The site studied on this DUF2384 domain-containing protein from Acinetobacter posed a problem of mixed chemistry. Aliphatic side chains and tyrosines lay among lysines, an arginine and polar amides on a largely helical surface, so a binder had to cover nonpolar groups without burying charged ones unpaired. No binder described here was made or assayed, and all structures and binding effects were predicted.

Target sequence: MSPLSQSINQSRVLAKASWKAAEHLGLKPEQFLKILHLECVDMNLSEATLILDPNSKQGEIALIIIRIYKAIYNLNGGDIEWMHHFLNSPNLLTSGIPIEQLESMSGLLSVLKTVESLNSHQNSRITIF

Starting minibinder sequence: MTEEEFKEIAKEKMKEFKKLAKKEMKENGLSKNEAISKVIDEFDDDDLLEMFFYNGPPALKQVEKDV

A model of the two together, with the target as the first chain:
């Protein structure tokens, strides 16, 4: 095995951070694991046991979830009820219901593009995490 | 909130994280990696998330370098 490009600690932090971001977005644990494509991999997966390599496919999805959260936070100042309403409401810009769209990479990227585009207009800069 | 405000919040959380890790090394004799691991377990998960606002994974690399 080659030397790790990052420590196991980075993988643990990503898991904890993305789980909290998912919680704020109103995702239930099973929805979050489904979005990561982990719902059937390990029956013992939980907030306490999850690790996510930032360079893995699951880690990349987790980073996108954090980016979506940050972008929505920027739009509403951290209003959790607004985040839930936004994700659960049909949205013409994403062509669907955002919370359902997160389950596929194409839907995940569509939601990300939409919320970051709205931030760009608000801040006059493109800010990528 | 502005990008600069997000970065300042993240820097404050990074500073707090580093302080706790250094305390563990000094008071409990933990190695750097052990101290960081223990602080990850004890740190508020919202604070961990806020550290990600400052460049994501590189933020923890910077903390590990500074500890």
């Amino acid at each position: 095995m080659s030397p790790l490009s990052q420590s196991i600690n980075q993988s643990r932090v990503l898991a904890k951070a993305s789980w909290k971001a998912a919680e704020h977005l109103g995702l239930k644990p099973e929805q979050f694991l489904k979005i990561l494509h982990l719902e059937c991999v390990d029956m013992n997966l939980s907030e306490a046991t999850l690790i996510l390599d930032p360079n893995s496919k699951q880690g990349e999805i987790a980073l996108i979830i954090i980016r979506i959260y940050k972008a929505i936070y920027n739009l509403n100042g951290g209003d959790i009820e607004w985040m839930h309403h936004f994700l659960n409401s049909p949205n013409l810009l994403t062509s669907g219901i955002p919370i359902e769209q997160l389950e596929s990479m194409s839907g995940l990227l569509s939601v990300l593009k939409t919320v970051e585009s709205l931030n760009s207009h608000q801040n006059s800069r493109i800010t990528i995490f | 909130m502005t990008e600069e405000e997000f970065k300042e919040i993240a820097k404050e959380k990074m500073k707090e994280f580093k302080k706790l890790a250094k305390k563990e090394m000094k008071e409990n004799g933990l190695s750097k990696n052990e101290a960081i691991s223990k602080v990850i377990d004890e740190f508020d998960d919202d604070d961990l998330l806020e550290m990600f606002f400052y460049n994501g994974p590189p933020a923890l690399k910077q903390v590990e370098k500074d500890v």

The 67-residue binder met the target through four helices. Helix 1 lay against target Lys70, Tyr73 and Asn74, and helix 2 ran along target Asn9 to Lys16. Helix 3 covered the nonpolar patch around target Val13, Ala17 and Ile66, while helix 4 reached target Gln10 and Leu63. Each mutant was built on and compared with the best design up to that point, called the reference, which was initially the starting design.

Leu48 to Ile, in helix 3 of the binder, left predicted binding flat against the reference. The leucine had packed on target Lys16, and the isoleucine also reached target Val13 and Ala17. The wider contact brought no evident benefit, which suggested that either isomer filled the space adequately. The edit was not kept.

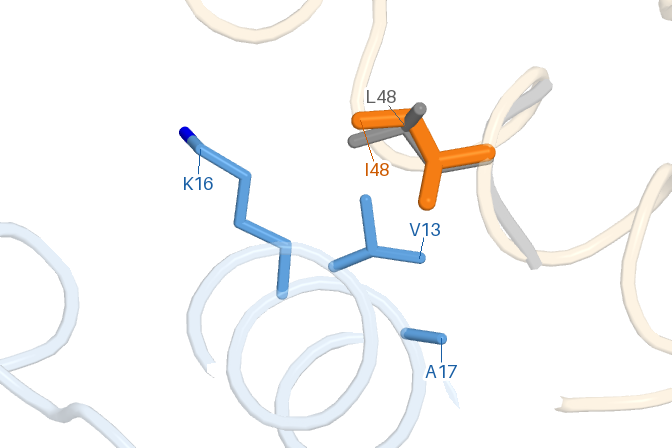
Binder Leu48 to Ile near target Val13, Lys16 and Ala17, with the old side chain in gray, the new one in orange and target residues in blue. In every panel, a dashed line is a polar contact in that particular model; the text goes by what most predictions agree on, which may be fewer bonds.

Binding with binder Phe6 to Leu, Asp46 to Leu and Leu60 to Phe together was predicted to hold. In helix 1, Leu6 only grazed target Lys70, whereas the phenylalanine had packed on Lys70, Tyr73 and Asn74. In helix 3, Leu46 stayed on target Lys20 and exchanged a hydrogen bond to His24 for packing. In helix 4, Phe60 kept target Val13 but lost Asn9 and Gln10. The salt bridge to target Lys70 also passed from binder Glu3 to Glu50. Gains and losses may have cancelled, and none of the edits was retained.

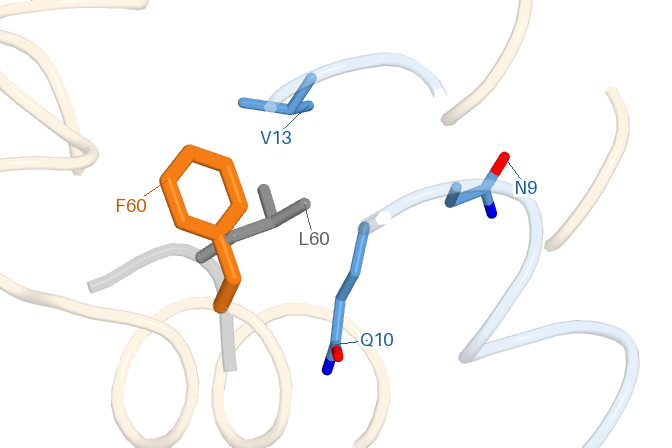
Binder Leu60 to Phe, shown with target Asn9, Gln10 and Val13.

Bearing Asp41 to Gln in helix 2, the binder was predicted to bind with essentially unchanged strength. The aspartate had formed a salt bridge with target Arg12, while the neutral glutamine merely brushed target Lys16. Binder Ser37 and Ile40 also lost their contacts with Arg12. Pairing this arginine thus appeared to add little, perhaps because water solvated it about as well. The reference stood.

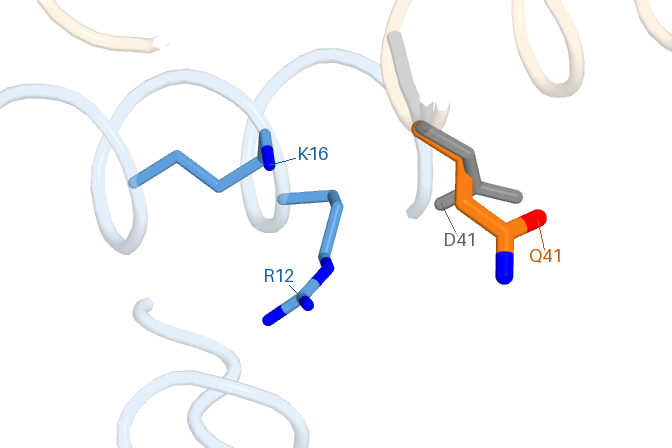
Binder Asp41 to Gln, shown with target Arg12 and Lys16.

After Val63 to Met in helix 4, the binder was predicted to hold the target more tightly than the reference did. The valine had made no steady contact, but the methionine packed on target Asn9, Gln10 and Val13. Its longer, flexible chain probably bridged a gap that valine could not span. Nearby, binder Leu60 traded target Asn9 for Pro54, and binder Lys61 left target Gln10. This mutant became the reference.

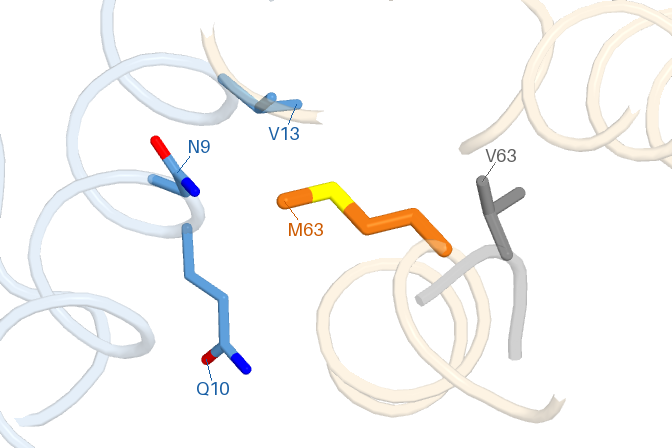
Binder Val63 to Met, shown with target Asn9, Gln10 and Val13.

Introducing Asp41 to Asn, Leu49 to Arg and Met63 to Leu into the binder gave a large decline in predicted binding. The mutant could not be placed reliably on the target, so its contacts were unknown. In the reference, Asp41 had paired with target Arg12, Met63 had covered target Asn9, Gln10 and Val13, and Leu49 in helix 3 had packed among target Ala17, Lys20, Ala21, Ile66 and Tyr69. A positive charge in that largely nonpolar setting, beside a lysine, was a plausible cause, although no mutant isolated it. All three edits were discarded.

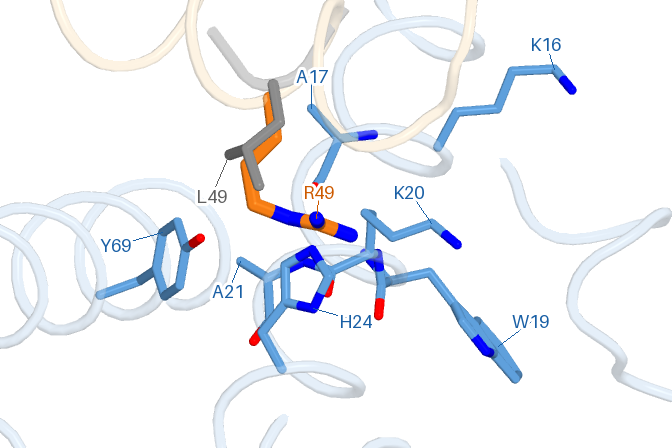
Binder Leu49 to Arg, overlaid on the earlier design's pose, with target Lys16, Ala17, Trp19, Lys20, Ala21, His24 and Tyr69.

As a result of Ala21 to Val in binder helix 1, predicted affinity was neither gained nor lost. Neither side chain made steady contact with the target, so the added methyl groups had no target surface to cover. The alanine stayed.

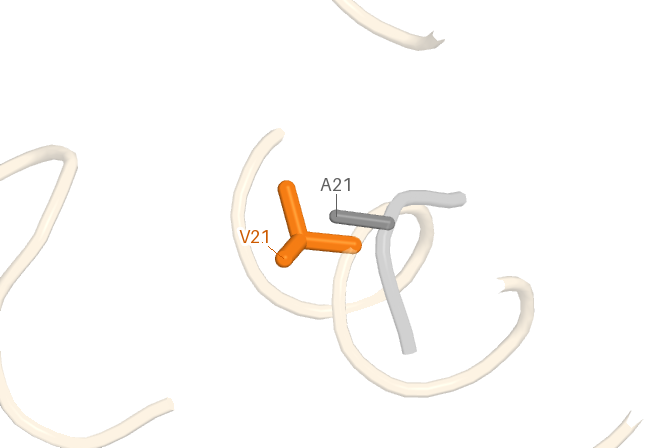
Binder Ala21 to Val, with no target residue close enough to be drawn.

Phe53 to Leu, in helix 3 of the binder, left computed binding level with the reference. Both residues packed on target Tyr69 and Lys70 and made a backbone hydrogen bond to Lys70. An aliphatic side chain apparently served as well as an aromatic ring here, and the edit was not adopted.

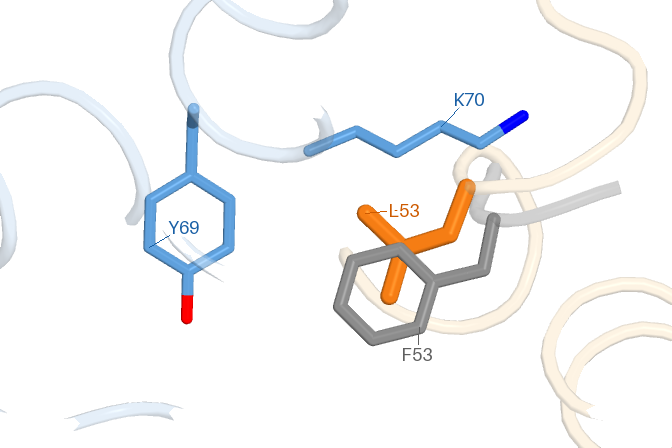
Binder Phe53 to Leu, shown with target Tyr69 and Lys70.

Binding with Asn33 to His, in binder helix 2, was expected to stay about the same. The asparagine had packed on target Ser5 and made a backbone hydrogen bond with target Asn9. The histidine kept these and added hydrogen bonds to Asn9 and the Ser5 backbone. Such bonds at an interface's edge often just replace bonds to water, which may explain the lack of gain. The reference was unchanged.

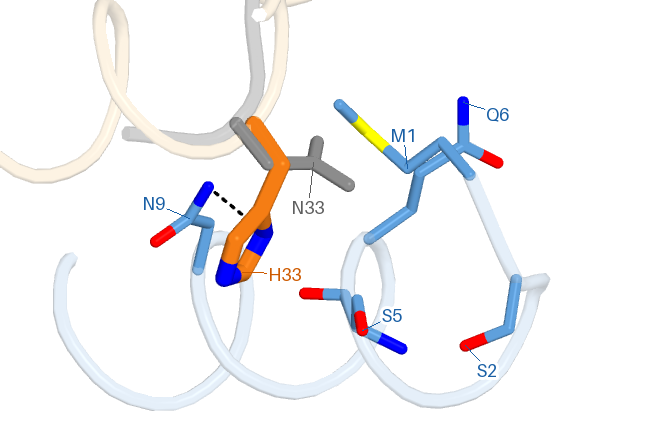
Binder Asn33 to His, shown with target Met1, Ser2, Ser5, Gln6 and Asn9.

Carrying Phe53 to Arg, the binder bound with about the same predicted strength. The arginine kept the backbone hydrogen bond to target Lys70 but gave up packing on Tyr69 and Lys70. It instead lay against target Tyr73 and hydrogen-bonded to Asn74, which binder Phe6 no longer touched. Together with the leucine result, this suggested a position open enough to accept quite different chemistries. Phe53 remained.

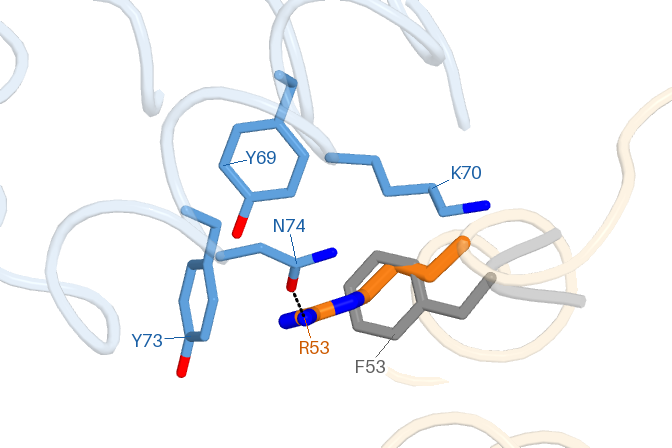
Binder Phe53 to Arg, shown with target Tyr69, Lys70, Tyr73 and Asn74.

After Leu48 to Ala, the binder was predicted to hold the target more loosely than the reference did. The leucine had by then packed on target Val13 and Lys16. The alanine touched Lys16 and Ala17 but not Val13, and binder Met63 lost target Gln10. Since isoleucine had been tolerated, the position seemed to need more nonpolar bulk than a methyl group supplied. The edit was rejected.

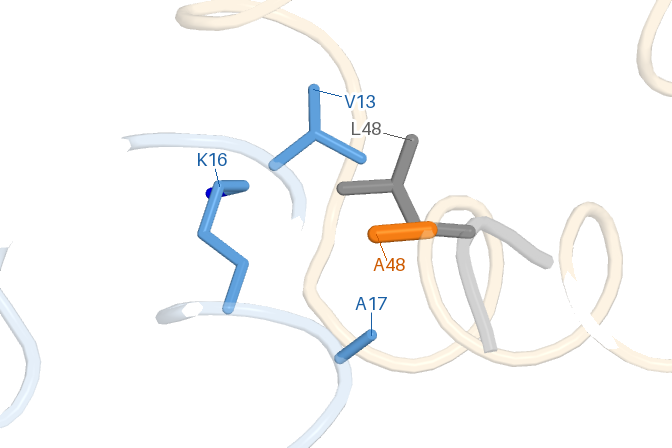
Binder Leu48 to Ala, shown with target Val13, Lys16 and Ala17.

Introducing Phe52 to Leu in binder helix 3 produced an improvement in predicted binding. The phenylalanine had packed on target Val13, Leu14, Ala17, Leu63 and Ile66, whereas the leucine only lightly touched Val13, Ala17 and Ile66. Binder Leu60 gained target Leu14, and binder Asn33 lost its backbone hydrogen bond to target Asn9. These contacts did not readily explain the gain, though a smaller side chain may have let the helices settle more comfortably. This mutant became the reference.

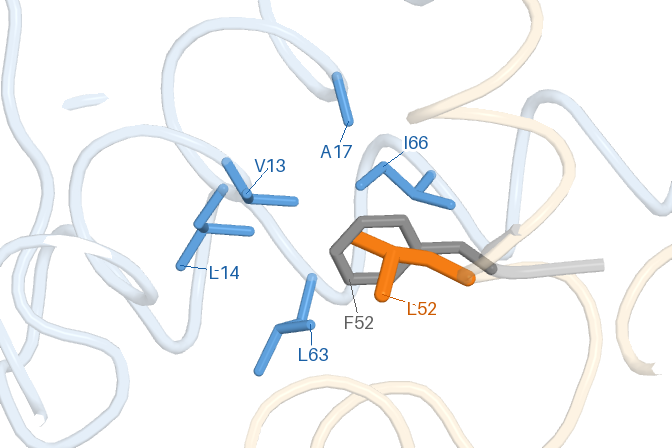
Binder Phe52 to Leu, shown with target Val13, Leu14, Ala17, Leu63 and Ile66.

As a result of binder Leu52 to Phe, Phe53 to Trp and Glu64 to Pro, much predicted affinity was lost. No dependable model of the complex emerged. In the reference, Leu52 had rested lightly on the nonpolar patch, Phe53 had packed on target Tyr69 and Lys70, and Glu64 had touched target Gln6 and hydrogen-bonded to Gln10. Restoring Phe52 undid a favorable edit, but earlier designs had accommodated that residue. The bulky tryptophan beside it, or a proline disturbing helix 4, may have added to the loss. The effects could not be separated, and the mutant was dropped.

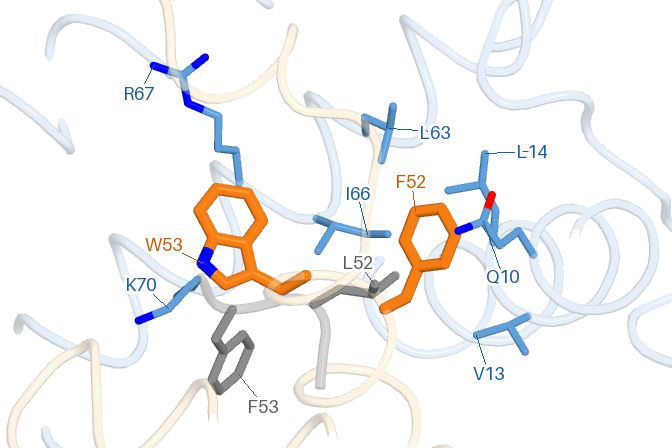
Binder Leu52 to Phe and Phe53 to Trp, shown with target Gln10, Val13, Leu14, Leu63, Ile66, Arg67 and Lys70.

Ile40 to Tyr, in helix 2 of the binder, sent predicted binding far below the reference. The isoleucine had packed on target Asn9, Arg12, Val13 and Lys16. The tyrosine kept only Val13, and binder Asn33 lost its hydrogen bond to target Asn9. The ring was probably too large for this close approach between helices and pushed them apart. The edit was not kept.

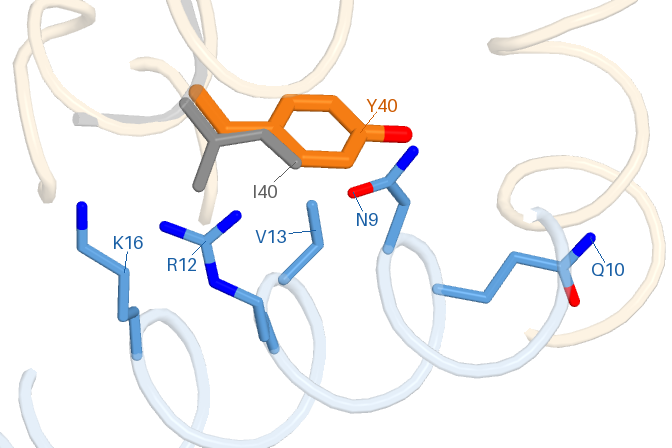
Binder Ile40 to Tyr, shown with target Asn9, Gln10, Arg12, Val13 and Lys16.

Binding with Leu60 to Asn, in binder helix 4, was predicted to worsen greatly. The leucine had packed on target Gln10, Val13, Leu14 and Pro54, and the mutant's position on the target was too uncertain to assign contacts. Burying a polar amide against this mostly nonpolar surface was likely costly, consistent with the earlier tolerance of phenylalanine in a combined mutant. Leu60 was retained.

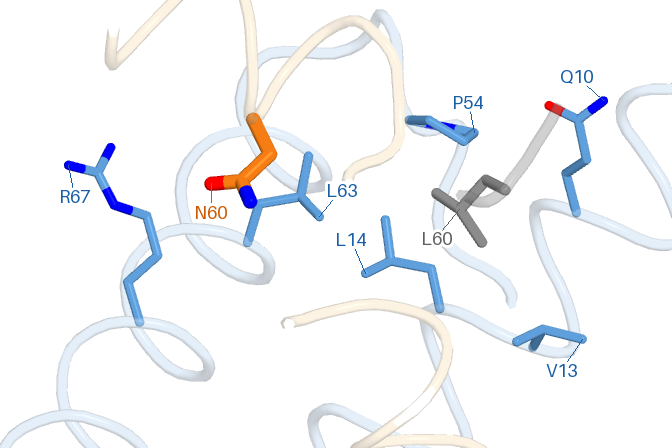
Binder Leu60 to Asn, overlaid on the earlier design's pose, with target Gln10, Val13, Leu14, Pro54, Leu63 and Arg67.

Bearing Gly56 to Pro, at the start of helix 4, the binder showed no real change in predicted strength. The glycine had skimmed target Leu63, and the proline packed on it. Proline generally suits the first turn of a helix, but the added contact was apparently too small to matter. The reference stood.

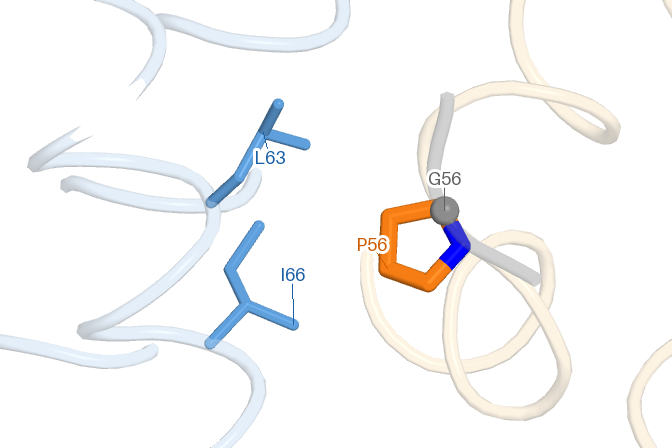
Binder Gly56 to Pro, shown with target Leu63 and Ile66.

After Met1 to Gln, Ile40 to Val and Pro57 to Ile, the binder was predicted to grip the target more tightly than the reference did. At the N-terminus, Gln1 gave up the methionine's faint contact with target Tyr73 and Asn74, while binder Thr2 began to pack on Asn74. Val40 kept target Arg12, Val13 and Lys16 but lost Asn9. In helix 4, Ile57 packed on target Leu63, as the proline had. The contacts gave no clear explanation, and no single edit could be credited. All three were carried forward.

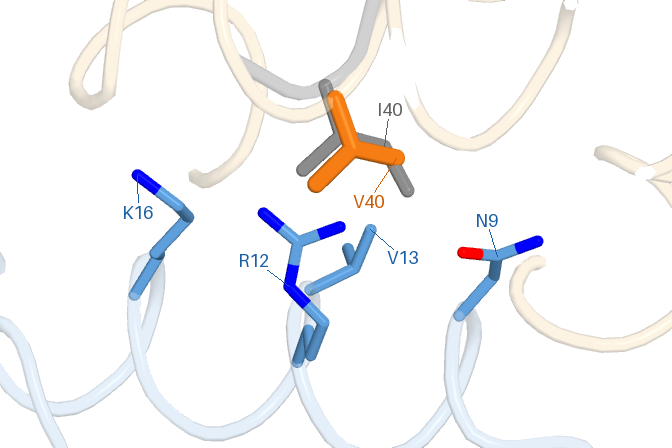
Binder Ile40 to Val, shown with target Asn9, Arg12, Val13 and Lys16.

This mutant was the best design overall, combining Met1 to Gln, Ile40 to Val, Phe52 to Leu, Pro57 to Ile and Val63 to Met. Its interface was modelled with confidence, and its predicted binding was far better than that of the starting design.

Final minibinder sequence: QTEEEFKEIAKEKMKEFKKLAKKEMKENGLSKNEAISKVVDEFDDDDLLEMLFYNGIPALKQMEKDV

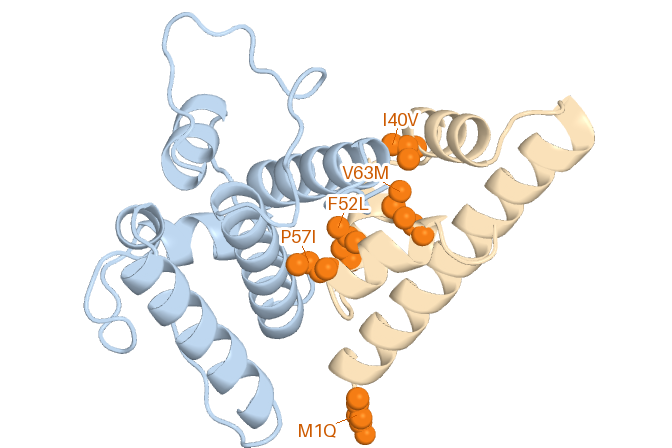
The whole final complex, with the target in pale blue, the binder in pale orange and side chains that differ from the start as orange spheres.

Overall, the predictions favored well-fitted nonpolar side chains around target Val13 and the adjoining patch. On the binder, this meant isoleucine or valine at 40, leucine or isoleucine at 48, leucine over phenylalanine at 52, a hydrophobic residue at 60 and the reach of methionine at 63. Binder Leu49 packed extensively and seemed worth preserving, though it was never varied alone. Binder positions 33, 41, 53 and 56 were more permissive, and neither extra hydrogen bonds at the edge nor the salt bridge to target Arg12 made an evident difference. The predictions argued against a large aromatic at binder position 40, truncation at 48 and a polar residue at 60. Arginine at 49, tryptophan at 53 and proline at 64 remained suspect only as parts of unfavorable combinations.